User: A tyrosine sits among the helices that form the binding site on an ABM domain-containing protein from Gammaproteobacteria. That protein is the target, and the starting design is a 63-residue minibinder.

Target: MYGFILHAHTRPERAEAFEQLFRAYVEPSRAEPGCVQYHMLRDAADPSQFIFFEVWASREAFAEHTALPHMRAFSERRMDYLQRDFEIREIEMLSA

Starting binder: SEKARIEQPFISILQALIKQLKEGANKDSSREAFGLNYEVIEKDGFLTPPIIALIKEVEKLLQ

A model of the two together, with the target as the first chain:
Amino acid sequence: MYGFILHAHTRPERAEAFEQLFRAYVEPSRAEPGCVQYHMLRDAADPSQFIFFEVWASREAFAEHTALPHMRAFSERRMDYLQRDFEIREIEMLSA
Amino acid sequence: SEKARIEQPFISILQALIKQLKEGANKDSSREAFGLNYEVIEKDGFLTPPIIALIKEVEKLLQ
Repeated sequence: MYGFILHAHTRPERAEAFEQLFRAYVEPSRAEPGCVQYHMLRDAADPSQFIFFEVWASREAFAEHTALPHMRAFSERRMDYLQRDFEIREIEMLSA
Repeated sequence: SEKARIEQPFISILQALIKQLKEGANKDSSREAFGLNYEVIEKDGFLTPPIIALIKEVEKLLQ
């Protein structure tokens, strides 16, 4: 299992575009064989701050996810949406 | 298959964009999300019949 919390610090003027884009990515990501958990969240007080809680079957499964053509295309342009690059913190699942 | 593994996400993405647009999503940001994915679909040669049909529906809703 490879689990993490990802923080996306979007530019305020790009937050709506980022949300629409990633809302479209939720279901295809969940459908990937290696996806165990995938949750898109937004900070309740700051609509420009997004959080992704993800658990993948392995680091290889996550690497396959990031290598998909649509994920690579977003990655090339991600800083058009972000104030600073993604912050990833690996986590351990202590409960269901 | 490898082709199905890459094609399926685009089908799901286009279906999600259609649903968002029918629910009143902002057209400018929807056009941007569509454009980013369209560039990849065209560049990588994934203009298959089911994807072409979904692209046409997105374009109609963005009109």

What kind of evidence is there?

Expert: None of these binders has been made or tested, so structures and binding effects alike are predictions. Each mutant is compared with the parent, the best design up to that point.

User: Binder Glu2, in the first helix, has no steady contact with the target. Does arginine in place of Glu2 tend to improve or spoil binding?

Expert: It seems to do neither in the prediction. Arginine finds no steady partner either, and binder Pro9 slips off target His70. The charge reversal is probably too far from the target to matter. The parent stays.

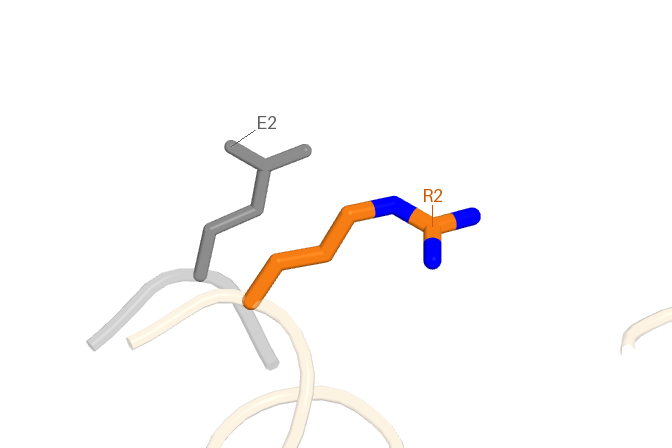
Arginine in place of Glu2, with the old side chain gray and the new one orange; target residues, blue in the close-ups, are too distant to appear here. These views use one predicted model apiece and draw its polar contacts as dashes; the text follows the consensus of the predictions, so the two can differ.

User: In the same helix, Pro9 rests on target His70, and Ile13 on target Ala24, Tyr25 and His70. True or false: with alanine in place of Pro9 and glutamate in place of Ile13, the mutant binds less well than the parent.

Expert: True, predicted binding is far weaker. The model cannot place the binder with confidence, so there are no new contacts to interpret. Burying a charge against that largely nonpolar patch is a plausible cause, though the substitutions are not separated here.

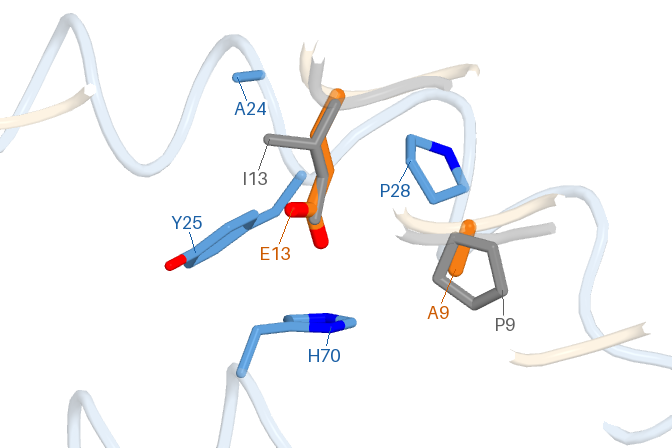
Glutamate in place of Ile13 and alanine in place of Pro9, with target Ala24, Tyr25, Pro28 and His70.

User: Binder Arg5, also in the first helix, only grazes target Leu68. Assess whether leucine in place of Arg5 damages binding.

Expert: It does; modelled binding suffers. Leucine makes no steady contact with the target, and the contacts do not explain the loss.

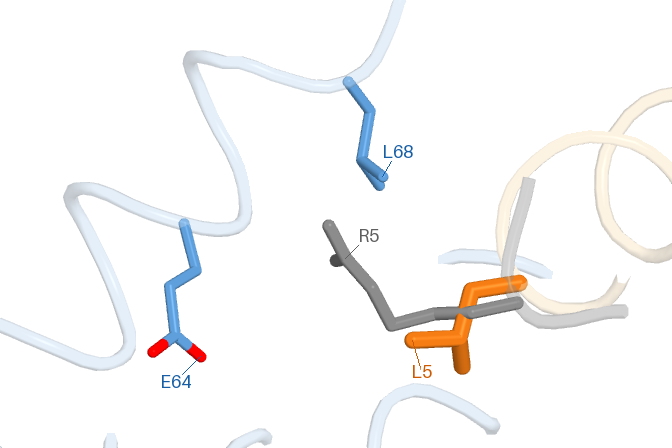
Leucine in place of Arg5, with target Glu64 and Leu68.

User: Binder Ala25, in a loop, brushes target Gln20. Binder Glu32, in the second helix, forms a salt bridge with target Arg14 and both hydrogen-bonds to and lies against target Tyr81. What do histidine in place of Ala25 and leucine in place of Glu32 do to affinity?

Expert: They reduce predicted affinity. Histidine settles against target Gln20, while leucine only leans on target Arg14, without the salt bridge or the bond to Tyr81. Binder Asn37 also loses its hydrogen bond to target Tyr25. The missing polar links probably outweigh the added packing, though either substitution may contribute.

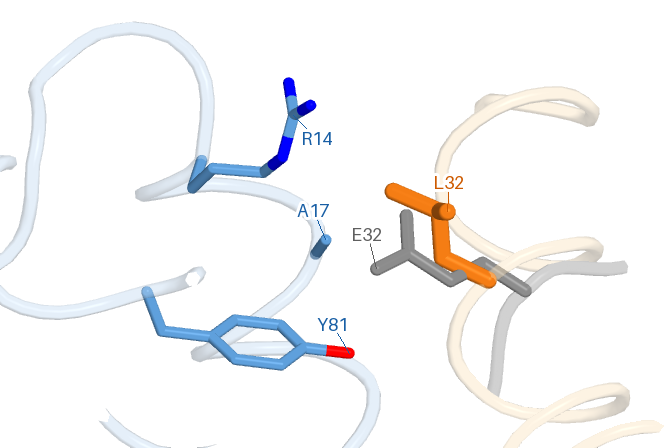
Leucine in place of Glu32, with target Arg14, Ala17 and Tyr81.

User: In the second helix, Ser30 hydrogen-bonds to target Gln20 and Val40 touches target Pro69. How does the mutant with lysine in place of Ser30 and isoleucine in place of Val40 compare with the parent?

Expert: It falls far short in computed affinity. Yet lysine bonds to both the side chain and backbone of target Gln20, and isoleucine reaches target Pro69, His70 and Ala73. Meanwhile, binder Pro9 and Phe10 come off His70. The larger side chains may push the first helix out of position, so local gains need not mean a better fit.

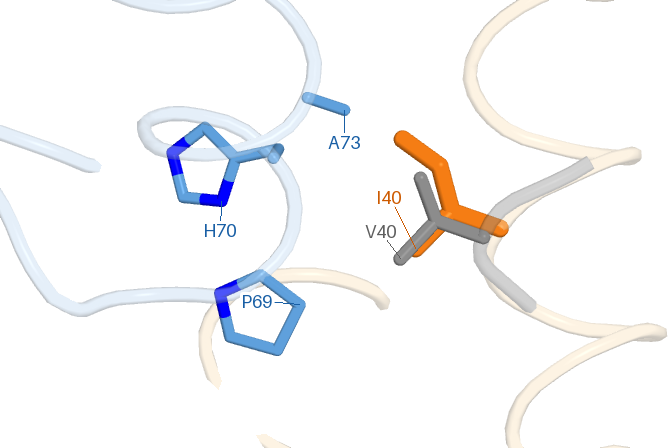
Isoleucine in place of Val40, with target Pro69, His70 and Ala73.

User: Binder Leu17 lies against target Ala24, and binder Leu36 against target Leu21 and Ala73. Do methionine in place of Leu17 and glutamate in place of Leu36 improve or spoil binding?

Expert: They spoil it badly in the prediction. Methionine hardly reaches target Ala24. Glutamate abandons the leucine's partners and hydrogen-bonds to target Tyr81, and binder Pro9 and Phe10 again leave target His70. A carboxylate is probably a poor match for this hydrophobic spot, although methionine may share the blame.

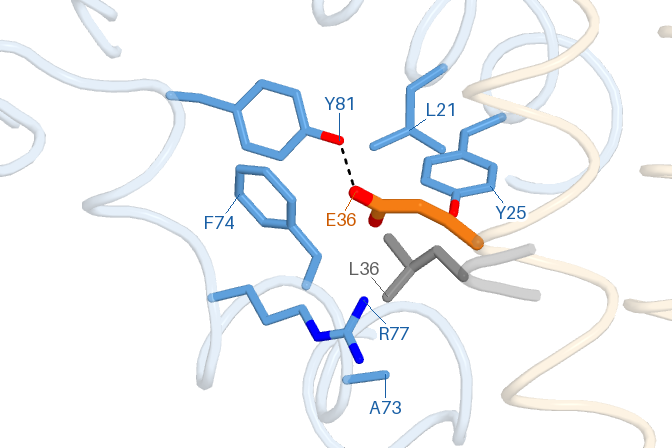
Glutamate in place of Leu36, with target Leu21, Tyr25, Ala73, Phe74, Arg77 and Tyr81.

User: The binder's own Gln20, in the first helix, hydrogen-bonds to the backbone of target Gln20. True or false: isoleucine in place of Gln20 weakens binding.

Expert: True, the mutant is expected to bind less well. Isoleucine trades the hydrogen bond for packing against target Arg23, and binder Pro9 and Ser29 lose contact with target His70 and Ala17, respectively. Its stiff, branched shape may suit this helical position less than a long, flexible side chain.

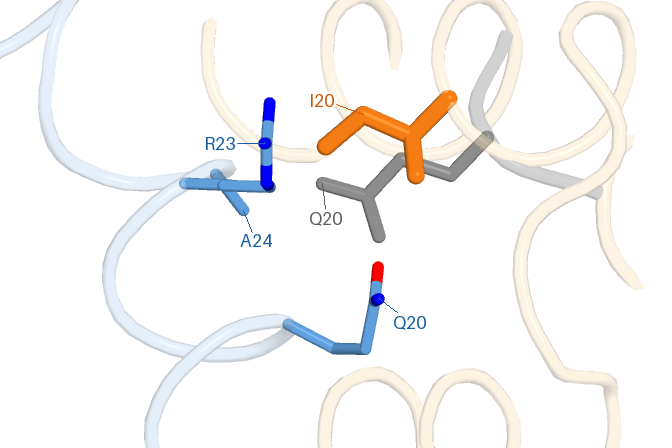
Isoleucine in place of binder Gln20, with target Gln20, Arg23 and Ala24.

User: Binder Ile13 spans target Ala24, Tyr25 and His70. Assess whether valine in place of Ile13 damages binding.

Expert: It does; predicted binding declines. Valine keeps target Tyr25 and picks up Pro28, but lets go of Ala24 and His70. Binder Phe10 loses target His70 too. Being one carbon shorter, valine apparently cannot fill the space, which suggests that size matters here as well as hydrophobicity.

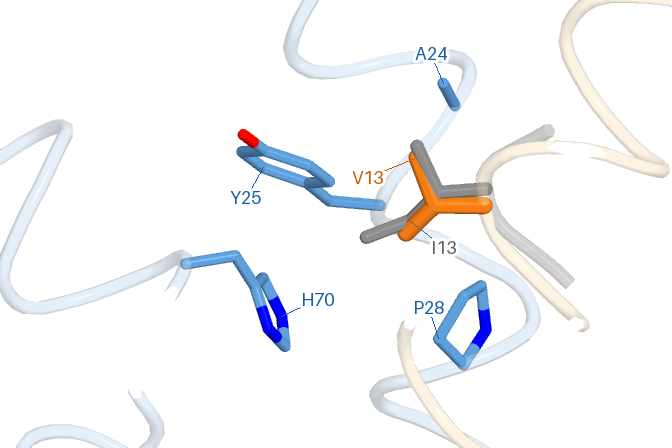
Valine in place of Ile13, with target Ala24, Tyr25, Pro28 and His70.

User: Binder Ser12 touches target Pro28, and binder Gln20 has its bond to the target backbone. What do alanine in place of Ser12 and glutamate in place of Gln20 do to affinity?

Expert: They leave computed affinity about where it is. Alanine still touches target Pro28, while glutamate only skims target Gln20 and Arg23. Neither the serine hydroxyl nor that hydrogen bond looks essential, unless the substitutions offset each other. The starting design remains the parent.

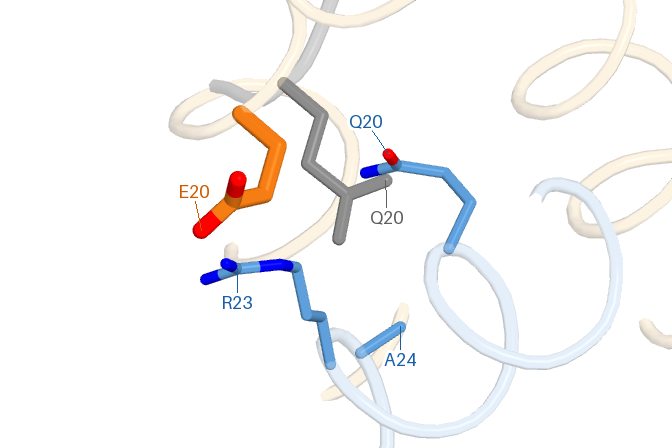
Glutamate in place of binder Gln20, with target Gln20, Arg23 and Ala24.

User: Binder Pro9 sits on target His70, and binder Phe46, in a loop, grazes target Pro69. How does the mutant with lysine in place of Pro9 and tyrosine in place of Phe46 compare?

Expert: It outperforms the parent in predicted affinity. Lysine hydrogen-bonds to the backbone of target Pro28 and lies along target Pro28, Glu32 and Leu68. Tyrosine has no steady contact. Removing proline, which cannot donate a backbone hydrogen bond, may steady the first helix, but neither substitution can be credited alone. Both carry forward into the new parent.

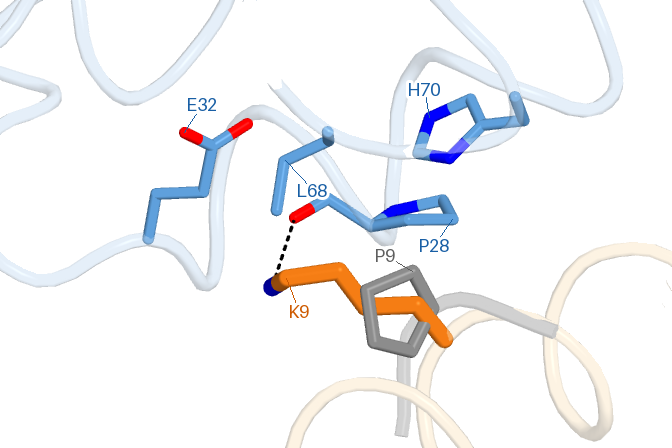
Lysine in place of Pro9, with target Pro28, Glu32, Leu68 and His70.

User: Binder Gln20 and Ser30 both hydrogen-bond to target Gln20, and the glutamine also packs against it. Do methionine in place of Gln20 and glutamate in place of Ser30 improve or spoil binding?

Expert: Neither, according to the model. Methionine lies on target Arg23 and Ala24, glutamate has little contact with target Gln20, and binder Ser29 loses its hydrogen bond to that residue as well. The flexible methionine's packing may make up for the lost bonds. The parent is unchanged.

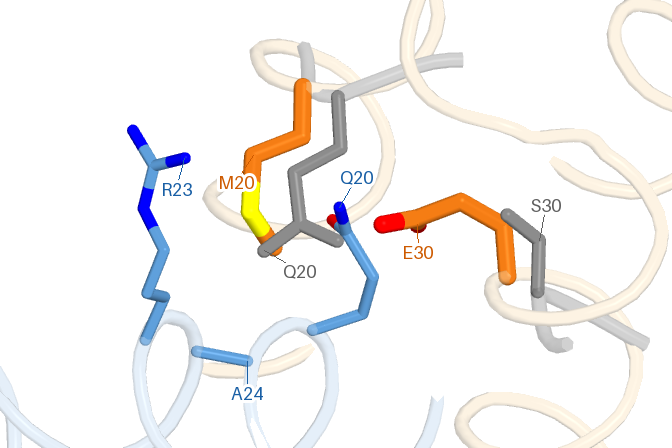
Methionine in place of binder Gln20 and glutamate in place of Ser30, with target Gln20, Arg23 and Ala24.

User: Binder Ser29, early in the second helix, touches target Ala17 and hydrogen-bonds to target Gln20. True or false: asparagine in place of Ser29 weakens binding.

Expert: False; the mutant is predicted to bind better. Asparagine keeps both interactions and also packs against target Gln20, although binder Asn26 leaves target Glu16. The larger, neutral amide seems to fill the gap while preserving the hydrogen bond. This mutant becomes the parent.

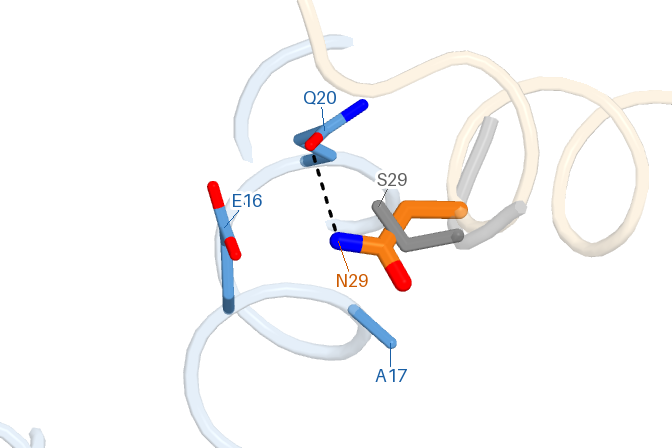
Asparagine in place of Ser29, with target Glu16, Ala17 and Gln20.

User: Binder Leu36 rests on target Leu21 and Ala73. Assess whether valine in place of Leu36 damages binding.

Expert: It does; computed binding drops. Valine touches target Arg77 and neither of leucine's partners. It is probably too short to reach the hydrophobic surface they form.

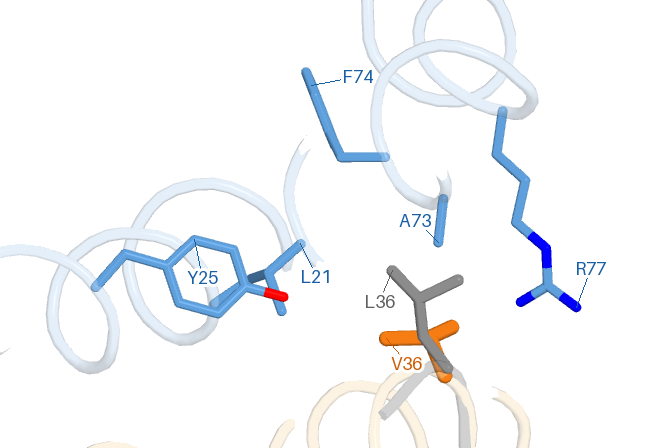
Valine in place of Leu36, with target Leu21, Tyr25, Ala73, Phe74 and Arg77.

User: Binder Asn29 packs against target Ala17 and Gln20 and hydrogen-bonds to the latter. What does glycine in place of Asn29 do to affinity?

Expert: It sharply reduces predicted affinity. Glycine scarcely meets either residue. Binder Ser30 loses its bond to target Gln20 and binder Leu36 leaves target Ala73, and a new bond from binder Asn26 to target Glu16 does not compensate. Glycine likely leaves a gap and loosens the helix.

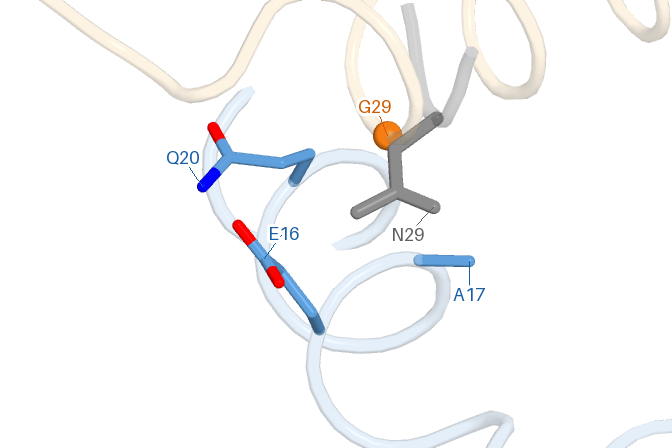
Glycine in place of Asn29, with target Glu16, Ala17 and Gln20.

User: With that same asparagine bonded to target Gln20, how does aspartate in place of Asn29 compare with the parent?

Expert: It falls short in modelled affinity. Aspartate packs against target Glu16, Ala17 and Gln20, but the hydrogen bond is gone and its negative charge sits close to that of Glu16. Since the shape hardly changes, repulsion and the loss of the amide donor are the likely causes.

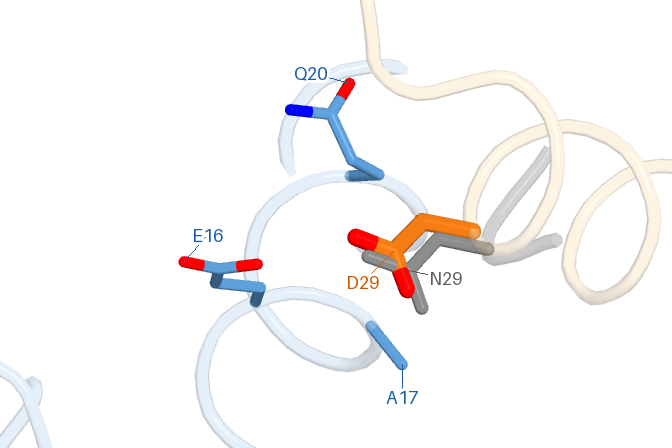
Aspartate in place of Asn29, with target Glu16, Ala17 and Gln20.

User: In this parent, binder Lys9 lies along target Pro28, Glu32 and Leu68. Does alanine in place of Lys9 improve or spoil binding?

Expert: It improves predicted binding. Alanine only brushes target Pro28 and His70, but binder Arg5 now meets target Pro33 and binder Val40 reaches target Ala73. A small, helix-favoring residue may let the binder seat better, and lysine's contacts appear dispensable. This also points to glutamate as the problem in the earlier mutant pairing Ala9 with Glu13. Alanine joins the parent.

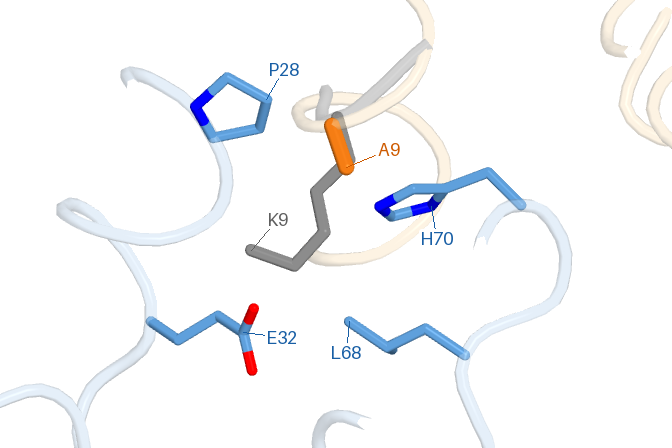
Alanine in place of Lys9, with target Pro28, Glu32, Leu68 and His70.

User: Binder Glu32 engages target Arg14 and Tyr81, and binder Asp44, in the same helix, forms a salt bridge with target Arg72. True or false: tryptophan in place of Glu32 and valine in place of Asp44 weaken binding.

Expert: True, expected binding is much weaker. Tryptophan makes only glancing contact with target Tyr81, and valine rests on target Pro69. Both salt bridges and the hydrogen bond disappear, which probably explains the drop, though each substitution's share is unknown.

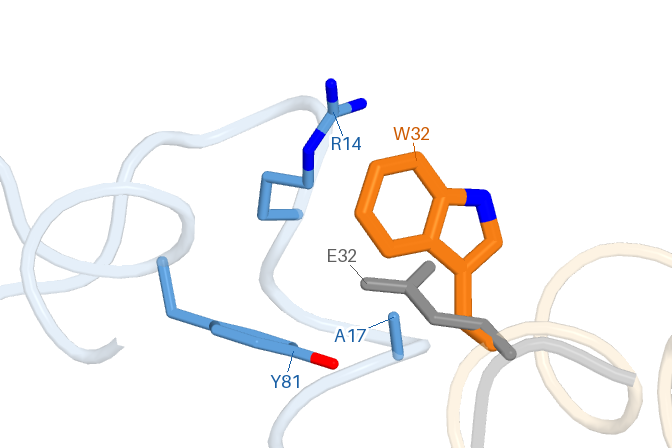
Tryptophan in place of Glu32, with target Arg14, Ala17 and Tyr81.

User: Binder Ala16, in the first helix, touches target Ala24. Assess whether lysine in place of Ala16 damages binding.

Expert: It doesn't; predicted binding holds steady. Lysine lies across target Arg23 and Ala24 without forming a salt bridge. The position seems to have room for a long side chain but to gain little from it, and the parent keeps alanine.

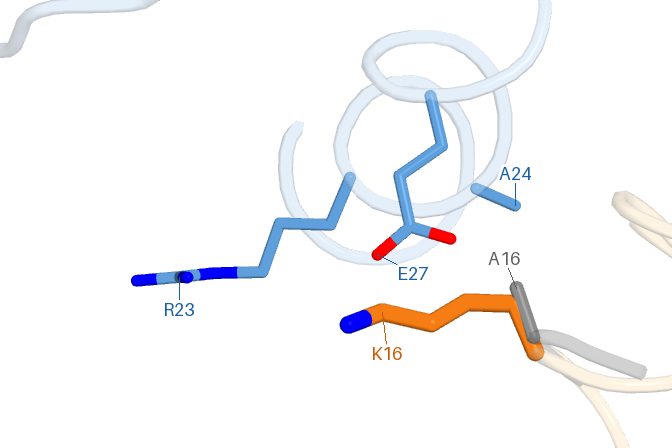
Lysine in place of Ala16, with target Arg23, Ala24 and Glu27.

User: Binder Gln20 bonds to the backbone of target Gln20, while binder Asn29 bonds to its side chain and touches target Ala17. What do glutamate in place of Gln20 and aspartate in place of Asn29 do to affinity?

Expert: They lower computed affinity. Glutamate only grazes target Gln20 and Arg23, and aspartate again brings like charge near target Glu16. Binder Asn26 and Ser30 also lose their bonds to target Gln20. Aspartate is unfavorable by itself, so it may account for much of the loss.

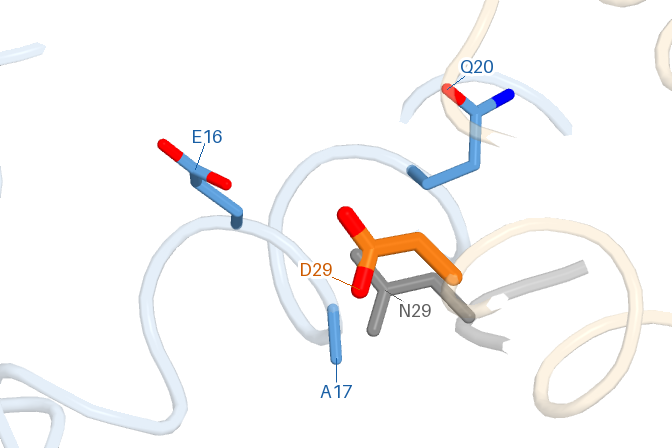
Aspartate in place of Asn29, with target Glu16, Ala17 and Gln20.

User: Which design is best overall?

Expert: The one with alanine in place of Pro9, asparagine in place of Ser29 and tyrosine in place of Phe46. It is predicted to bind far better than the starting design, and its interface is modelled with confidence.

Final binder: SEKARIEQAFISILQALIKQLKEGANKDNSREAFGLNYEVIEKDGYLTPPIIALIKEVEKLLQ

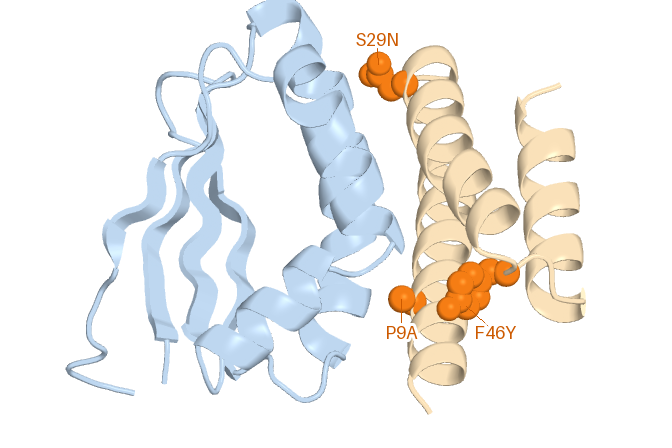
The final complex, with the target pale blue, the binder pale orange and the side chains that differ from the start as orange spheres.

User: What does this target want from a binder?

Expert: The predictions favor a hydrophobic center with full-sized side chains: binder Ile13 against target Tyr25 and His70, and binder Leu36 against target Leu21, Ala73 and Phe74. Binder Phe10 and Val40 add packing around target Pro69, and binder Asn37 hydrogen-bonds to Tyr25.

Around that center, they favor a neutral amide at binder position 29, bonded to target Gln20, and a small helix-former at binder position 9. Acidic residues appear to suit the target's arginines, with binder Glu32 facing Arg14, Glu39 facing Arg77 and Asp44 facing Arg72, though none is tested alone. Binder positions 2 and 16 look tolerant.

They disfavor shortening or charging binder positions 13 and 36, glycine or aspartate at 29, isoleucine at 20, leucine at 5, and mutants that trade the acid at 32 for a hydrophobic side chain.